The target is the bacterial ribonuclease VapC.

Target sequence: MNLLLDTHVWIWSVGSPDRVSTRARAALLKPRNTVALSPVSIWEALLLAEKGRVELAPDPWWWIRSALATWPMRELPLTHEVALRSRSVRLPHDDPADRFIAATAMVHGFTLVTADRTLLECPDIRVLPAT

Starting antibody Fv, numbered sequentially along each chain: VH: QVQLVQSGAEVKKPGASVKVSCKASGYIFTEYEIEWVRQAPRQGLEWMGEIQNDDEPPRLNQKFKDRVTMTRDTSTSTVYMELSSLRSEDTAVYYCARGNDLGALVYWGQGTLVTVSS VL: DIVMTQTPLSLSVTPGQPASISCRSSQSLSYDDGITQLYWYLHKPGQPPQLLIYELSNRLSGVPDRFSGSGSGTDFTLKISRVEAEDVGVYYCMQDLALPDTFGGGTKVEIK

The two are predicted to dock like this:
Amino acid sequence: MNLLLDTHVWIWSVGSPDRVSTRARAALLKPRNTVALSPVSIWEALLLAEKGRVELAPDPWWWIRSALATWPMRELPLTHEVALRSRSVRLPHDDPADRFIAATAMVHGFTLVTADRTLLECPDIRVLPAT
Amino acid sequence: QVQLVQSGAEVKKPGASVKVSCKASGYIFTEYEIEWVRQAPRQGLEWMGEIQNDDEPPRLNQKFKDRVTMTRDTSTSTVYMELSSLRSEDTAVYYCARGNDLGALVYWGQGTLVTVSS
Amino acid sequence: DIVMTQTPLSLSVTPGQPASISCRSSQSLSYDDGITQLYWYLHKPGQPPQLLIYELSNRLSGVPDRFSGSGSGTDFTLKISRVEAEDVGVYYCMQDLALPDTFGGGTKVEIK
Repeated sequence: MNLLLDTHVWIWSVGSPDRVSTRARAALLKPRNTVALSPVSIWEALLLAEKGRVELAPDPWWWIRSALATWPMRELPLTHEVALRSRSVRLPHDDPADRFIAATAMVHGFTLVTADRTLLECPDIRVLPAT
Repeated sequence: QVQLVQSGAEVKKPGASVKVSCKASGYIFTEYEIEWVRQAPRQGLEWMGEIQNDDEPPRLNQKFKDRVTMTRDTSTSTVYMELSSLRSEDTAVYYCARGNDLGALVYWGQGTLVTVSS
Repeated sequence: DIVMTQTPLSLSVTPGQPASISCRSSQSLSYDDGITQLYWYLHKPGQPPQLLIYELSNRLSGVPDRFSGSGSGTDFTLKISRVEAEDVGVYYCMQDLALPDTFGGGTKVEIK
């Protein structure tokens, strides 16, 4: 399987792996599965830390660089096609990060690993519950 | 409905090559990997490798790494497995298969008998 | 490679009697006490392999409830509570925890 992490699942998988379900963790650890991250998730993690919504110790920049070095993942790029499809994906809200991440999964044919109910219910993407 | 339709039986001499095709339908071809499994009459089931649903290299069983090539054509929704330097022990039925959303192999082609004889 | 060892090599069963097939792996088939990556297939002559049990104990939709998978550590068992004529074929255990995927040697089930 080809798996794209949403931002919180990435953060949890690095810092709080017990928050990830047994099924999702098994999928992420399976050697035949490809695990990927969008550049949008890096941007979102920085934004969440600035807003005090997540704590990335000792600081967000060092945390992110250390996480990427410790767990190298495939980068799924933010392409022109992803940007175009971000406005057609059927989500009930306009959160830019969620729309770009869902569009990334749709365009690249990846299964999105998420705990977010609106992403789990999106008809345009394949999903795997993180919790 | 997912269907995998394979090319017909082949008879080859030792040292030749064979190329088996697997045409997929009933799903978005680029969303799923295709795997190859063979069954030799006396040796049981054996995983040969998988071709990725994107531009990543195939993942091959090291036993076949130097002899097997897996390719795909997205315009025809077709996967190919080519086995070179054939030996008599390569006589087998060759299957393509696709996983479900958990990766379990539930969709199978009907098999292609390859017979290697002198 | 993870070695999968099946016993017995063949099994002759009177219709309606139980059957039990053992599979042993050379290492654990799970990470961190997670999901066990063990599968059971039935291969009938002239047909592709068919999946019966995935992830140790889960029956695929449409598989009769007379089939059950169990096990722990490196020891796994497929049980057929009452063998029927359509159950004839070769049964394989398989792991996909680590590449390459590997199958057991097979257990031939026959009716007597």

All structures and outcomes here are computational predictions, and none has been confirmed by experiment.

## Variant 1: heavy D101F

Heavy D101F is strongly disfavored by the calculation, so the starting sequence remains the working design. The aspartate, in CDR-H3, forms a salt bridge with target R126. With phenylalanine, the complex cannot be modelled reliably, leaving no new contacts to interpret. A bulky, uncharged ring may fit poorly here, but the loss cannot be pinned on the salt bridge alone.

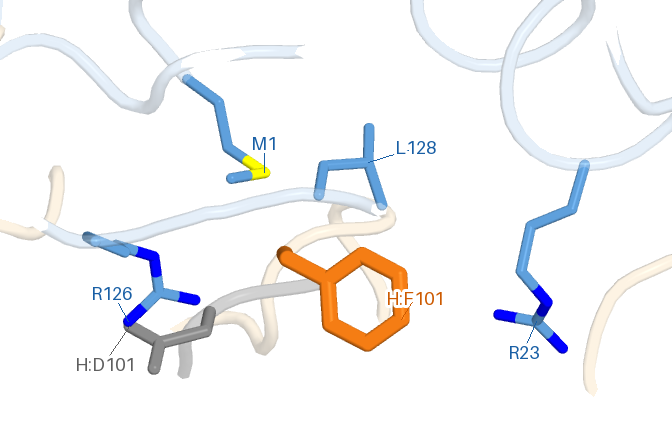
Heavy D101F, with the old side chain in gray, the new one in orange, and target M1, R23, R126 and L128 in blue. The close-ups each come from a single predicted structure, whose polar contacts are dashed; the text counts only contacts that most of the models share.

## Variant 2: light Q37W

The calculation strongly favors light Q37W, and this variant becomes the working design. In CDR-L1, glutamine hydrogen bonds to target K30 and rests against it. Tryptophan gives up that bond but covers both K30 and the helical target residue A26. Its broad ring probably suits the nonpolar surface offered by an alanine methyl group and a lysine's hydrocarbon stem. Nearby, light D32 gains contact with target L29, while farther away heavy R59 loses its hydrogen bond to target T34.

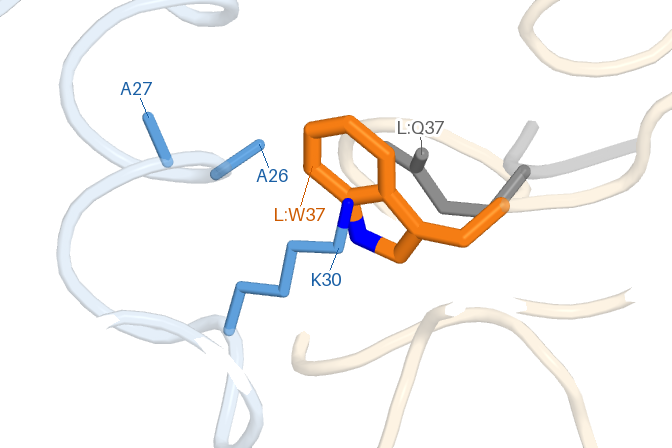
Light Q37W beside target A26, A27 and K30.

## Variant 3: heavy E56D

Heavy E56D makes essentially no difference to the calculation and is not kept. This CDR-H2 glutamate lies against target R74 and forms a salt bridge with it. The shorter aspartate loses the packing but keeps the bridge, suggesting that charge matters more than length here.

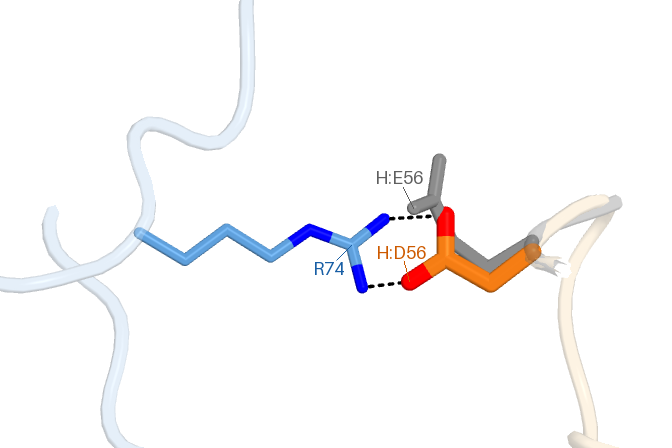
Heavy E56D beside target R74.

## Variant 4: heavy E31F + heavy G103D

Heavy E31F + heavy G103D is favored by the calculation, and both mutations enter the working design. In CDR-H1, E31 touches target R126 and makes a backbone hydrogen bond to it. F31 preserves these contacts and spreads along the target loop to D124 and I125. In CDR-H3, G103 only grazes target M1, whereas D103 settles against it.

The added packing may outweigh what disappears: hydrogen bonds from heavy E33 and N53 to target N2, and the salt bridge from heavy D101 to target R126. Because the mutations arrive together, neither can take the credit alone.

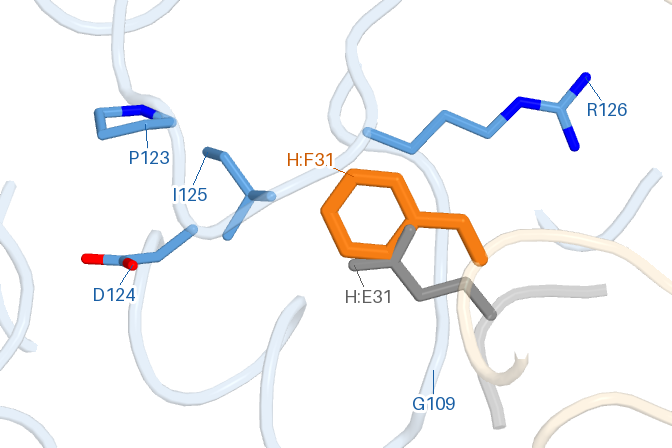
Heavy E31F with target G109, P123, D124, I125 and R126.

## Variant 5: heavy E56D

Tried on the updated working design, heavy E56D is again neither favored nor disfavored, and glutamate stays. As before, aspartate retains the salt bridge to target R74 while giving up the packing against it. The tolerance for a shorter acid thus survives the changes in the other heavy loops.

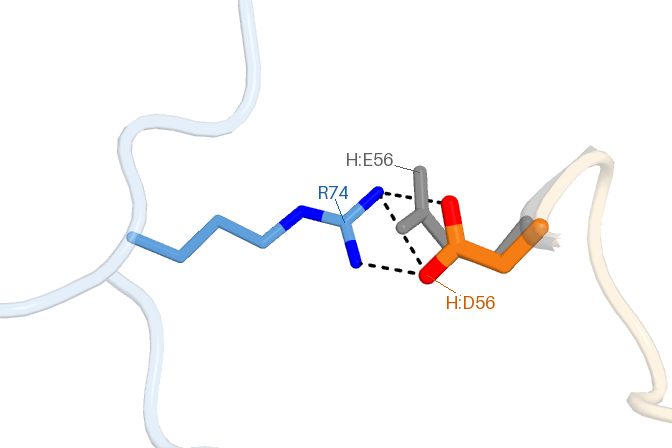
Heavy E56D and target R74 in close-up.

## Variant 6: heavy Y32E + light L99Y

The calculation disfavors heavy Y32E + light L99Y, and both are dropped. Heavy Y32, in CDR-H1, leans against target R126, and glutamate keeps that contact while adding a salt bridge. Light position 99, in CDR-L3, touches target R32 as either leucine or tyrosine. However, heavy F31 loses its packing across target D124, I125 and R126. That may cost more than the new bridge returns, although either mutation could be responsible.

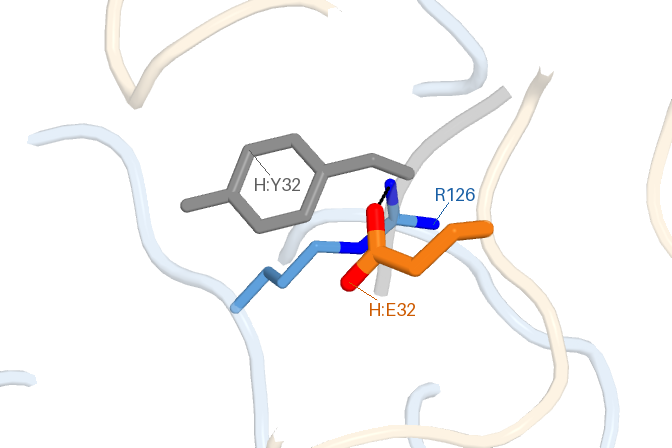
Heavy Y32E beside target R126.

## Variant 7: light L97F

Light L97F is neutral in the calculation, so leucine stays. Either residue at this CDR-L3 position sits against target P31 and makes a main-chain hydrogen bond with the backbone of target R32, a bond that needs no particular side chain. The larger ring finds no new partner, and light Y31 loses its own contact with P31.

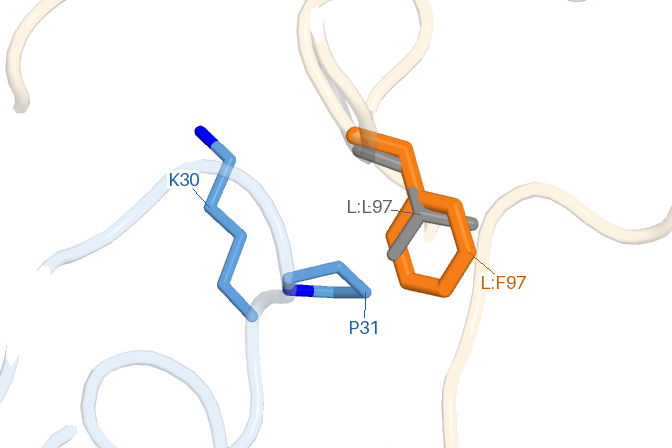
Light L97F with target K30 and P31.

## Variant 8: heavy Y32L

Heavy Y32L is disfavored by the calculation and is set aside. Tyrosine lies against target R126, but leucine makes no consistent contact with the target. The neighbors also rearrange: heavy F31 leaves target D124 and I125 and loses its backbone hydrogen bond to R126, while heavy R98 brings a positive charge close to that arginine. Both variants that replace Y32 disturb F31, suggesting that the tyrosine helps hold CDR-H1 in position.

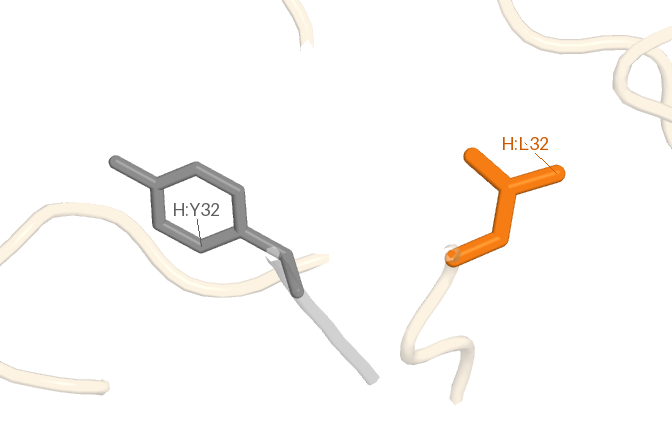
Heavy Y32L, with the old binder superimposed on the new pose and no target residue near enough to be drawn.

## Variant 9: light W37M

The calculation strongly disfavors light W37M, and tryptophan is retained. Methionine still touches target K30 but no longer reaches target A26, and a salt bridge gained between light D96 and target R32 does not compensate. Glutamine and methionine, one polar and one nonpolar, both fall far short of tryptophan. The likely requirement is therefore a broad surface spanning A26 and K30, which hydrophobicity alone does not supply.

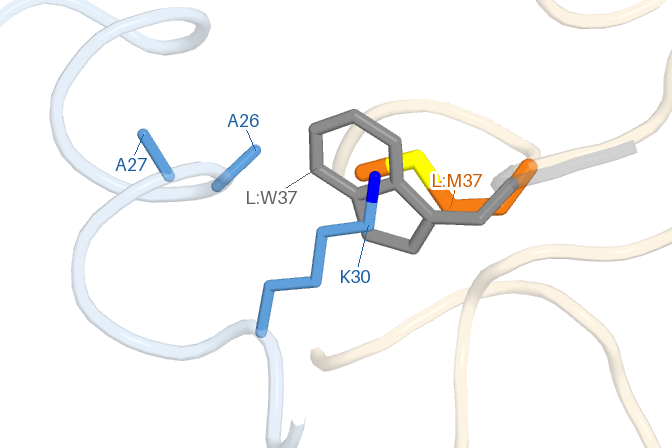
Light W37M beside target A26, A27 and K30.

## Variant 10: heavy R59F

Heavy R59F is disfavored, leaving the working design unchanged. This CDR-H2 arginine hydrogen bonds to the backbone of target R32, at the price of sitting near that residue's positive charge. Phenylalanine removes the repulsion, but it cannot donate the bond and only brushes target T34. The polar contact appears to be worth more than relief from the like charge.

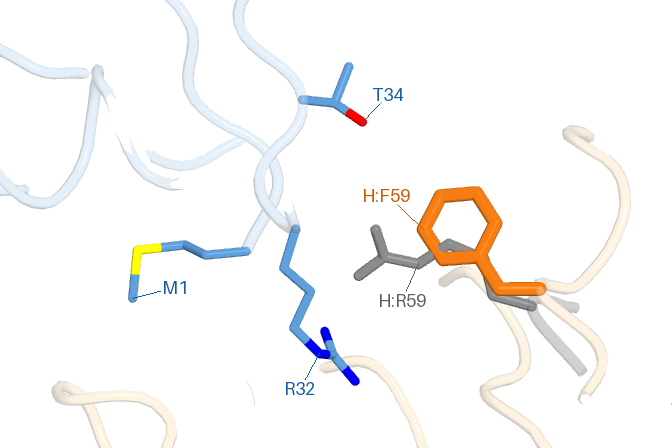
Heavy R59F with target M1, R32 and T34.

## Variant 11: heavy D54N

Heavy D54N is favored by the calculation and joins the working design. The CDR-H2 aspartate forms a salt bridge with target R74, whereas asparagine hydrogen bonds to the backbone of target H108 and G109. An amide can donate hydrogen bonds to backbone carbonyls, which a carboxylate cannot, and R74 still has heavy E56 as a partner.

Changes in CDR-H3 may also contribute. Heavy D101 gains a salt bridge to target R23 and a backbone hydrogen bond to target R126, and heavy L102 meets target M1.

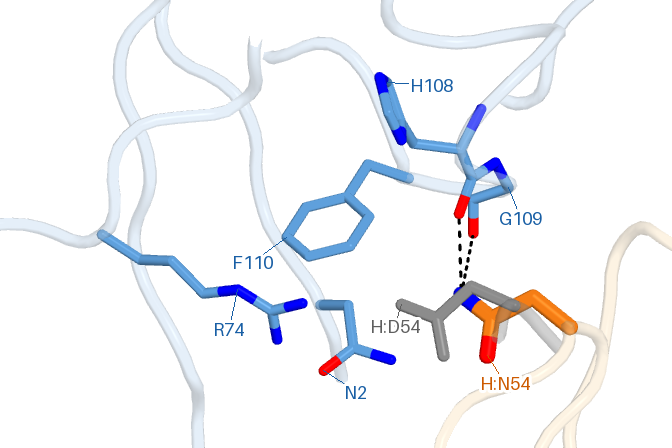
Heavy D54N among target N2, R74, H108, G109 and F110.

## Variant 12: heavy E56D + light D33E

The calculation is indifferent to heavy E56D + light D33E, and neither is carried forward. Heavy D56 once more preserves the salt bridge with target R74. In CDR-L1, D33 touches target A26, while E33 finds no stable partner. Light D32 picks up target L29, and heavy N54 loses its bond to target G109. These shifts may be minor or may offset each other.

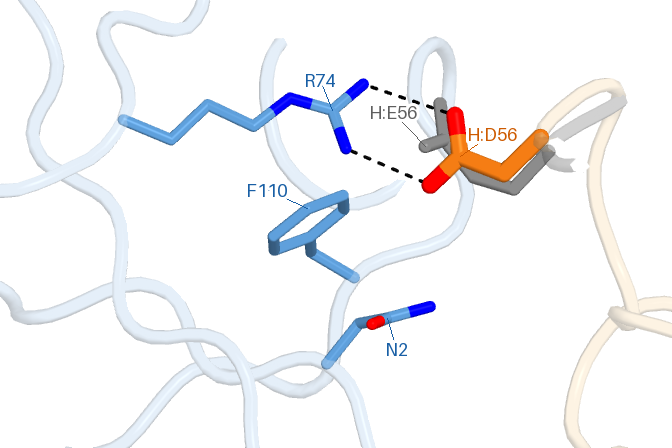
Heavy E56D with target N2, R74 and F110.

## Variant 13: heavy F31I + heavy N54Y

Heavy F31I + heavy N54Y is strongly disfavored by the calculation and is discarded. Where F31 covers target D124 through R126, isoleucine makes only glancing contact with R126. Y54 rests against target V107 and H108, but lacks the asparagine's hydrogen bonds to the H108 and G109 backbone. Heavy D101 also loses its salt bridge with target R23. Both sites give up plausibly useful contacts, so the damage cannot be assigned to either one.

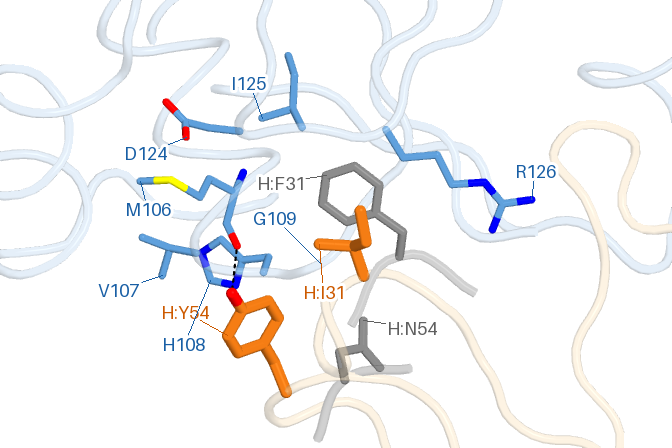
Heavy F31I + heavy N54Y with target M106 through G109 and D124 through R126.

## Variant 14: heavy E50W

The calculation disfavors heavy E50W, so glutamate stays. E50, in CDR-H2, forms a salt bridge with target R32, and tryptophan replaces it with packing against the same residue. Heavy R59 also loses its hydrogen bonds to target N2 and the R32 backbone. An acid seems to suit this spot better than a large ring, perhaps because it both balances the arginine's charge and leaves room for R59.

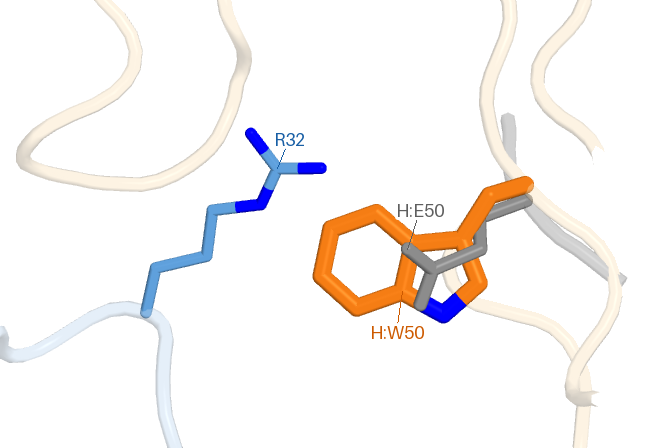
Heavy E50W beside target R32.

## Variant 15: light Y31F

With light Y31F, the calculated outcome is about the same, and the working design keeps tyrosine. Both rings lie against target L29 and P31 from their place in CDR-L1. The contact apparently depends on the ring, with little contribution from the hydroxyl group.

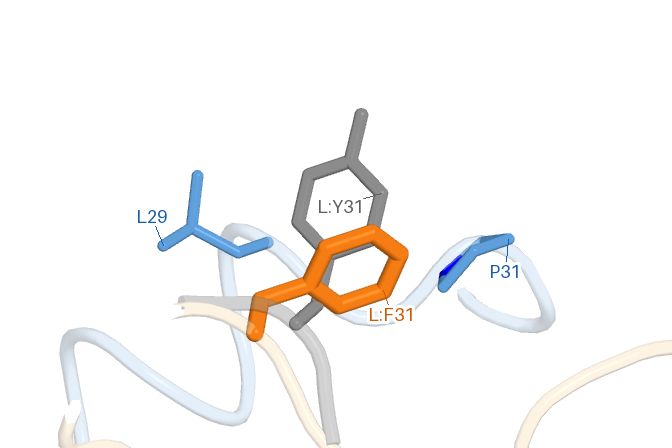
Light Y31F with target L29 and P31.

## Variant 16: light I35V + light L97Y

Light I35V + light L97Y is neither favored nor disfavored and is not adopted. In CDR-L1, the smaller valine maintains isoleucine's contacts with target R23 and A26. Y97, like leucine, touches target P31 and keeps the main-chain bond with target R32. Light Y31 loses contact with P31, as it does with F97, and heavy D103 loses a hydrogen bond to the backbone of target M1. Both mutated positions seem tolerant, though opposing effects could be hidden in the pair.

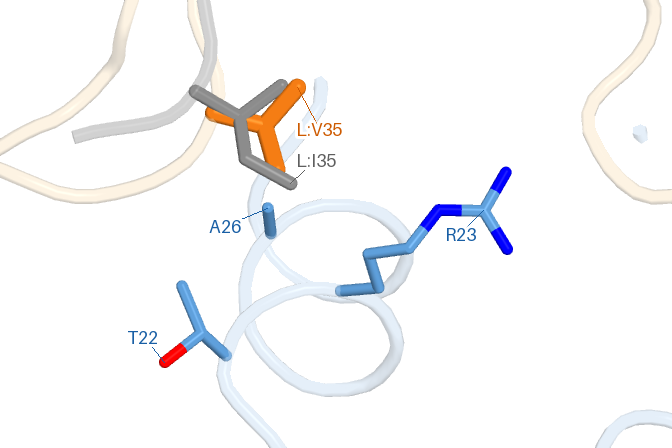
Light I35V with target T22, R23 and A26.

## Variant 17: heavy E56H

Heavy E56H is disfavored by the calculation and is not kept. Histidine replaces the salt bridge to target R74 with a hydrogen bond, lies against R74 and target F110, and bonds to the backbone of target H108. Meanwhile, heavy N54 loses its bond to target G109, and heavy D101 loses its links to target R23 and R126. Since aspartate is tolerated here, the missing negative charge is a plausible cause, along with these losses elsewhere.

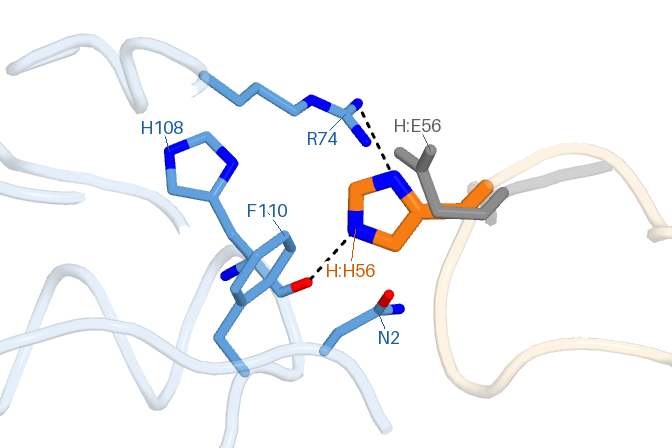
Heavy E56H among target N2, R74, H108 and F110.

## What the predictions favor against VapC

The best design overall is variant 11, which carries light Q37W + heavy E31F + heavy G103D + heavy D54N. The calculation strongly favors it over the start, and its interface is predicted with confidence.

Final sequence: VH: QVQLVQSGAEVKKPGASVKVSCKASGYIFTFYEIEWVRQAPRQGLEWMGEIQNNDEPPRLNQKFKDRVTMTRDTSTSTVYMELSSLRSEDTAVYYCARGNDLDALVYWGQGTLVTVSS VL: DIVMTQTPLSLSVTPGQPASISCRSSQSLSYDDGITWLYWYLHKPGQPPQLLIYELSNRLSGVPDRFSGSGSGTDFTLKISRVEAEDVGVYYCMQDLALPDTFGGGTKVEIK

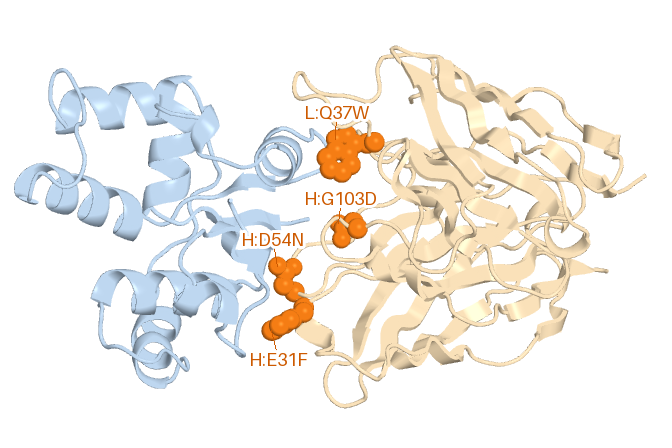
The whole final complex, with the target in pale blue, the binder in pale orange and the side chains that differ from the start as orange spheres.

The predictions favor aromatic side chains on two target patches. The clearest case is tryptophan at light 37, spanning target A26 and K30. On the target loop from D124 to R126, the favored arrangement is heavy F31 supported by heavy Y32, although the benefit of F31 is not separated from that of heavy D103, which contacts target M1 and R126.

Around these patches, the modelled interface meets the target's positive charges with acids. Heavy E35, heavy E50 and light D101 pair with target R32, heavy D101 and light E55 with target R23, and light D96 with target K30. Either acid at heavy 56 serves target R74. Where the target offers backbone, hydrogen bond donors are preferred: asparagine at heavy 54 for H108 and G109, and arginine at heavy 59 for R32.

Light 31 and 97 accept the alternative aromatic residues tried, and light 35 appears to accept valine, all without predicted gain. The predictions argue against putting rings in place of the charged residues at heavy 50, 56, 59 and 101, and against giving up the rings at heavy 32 and light 37.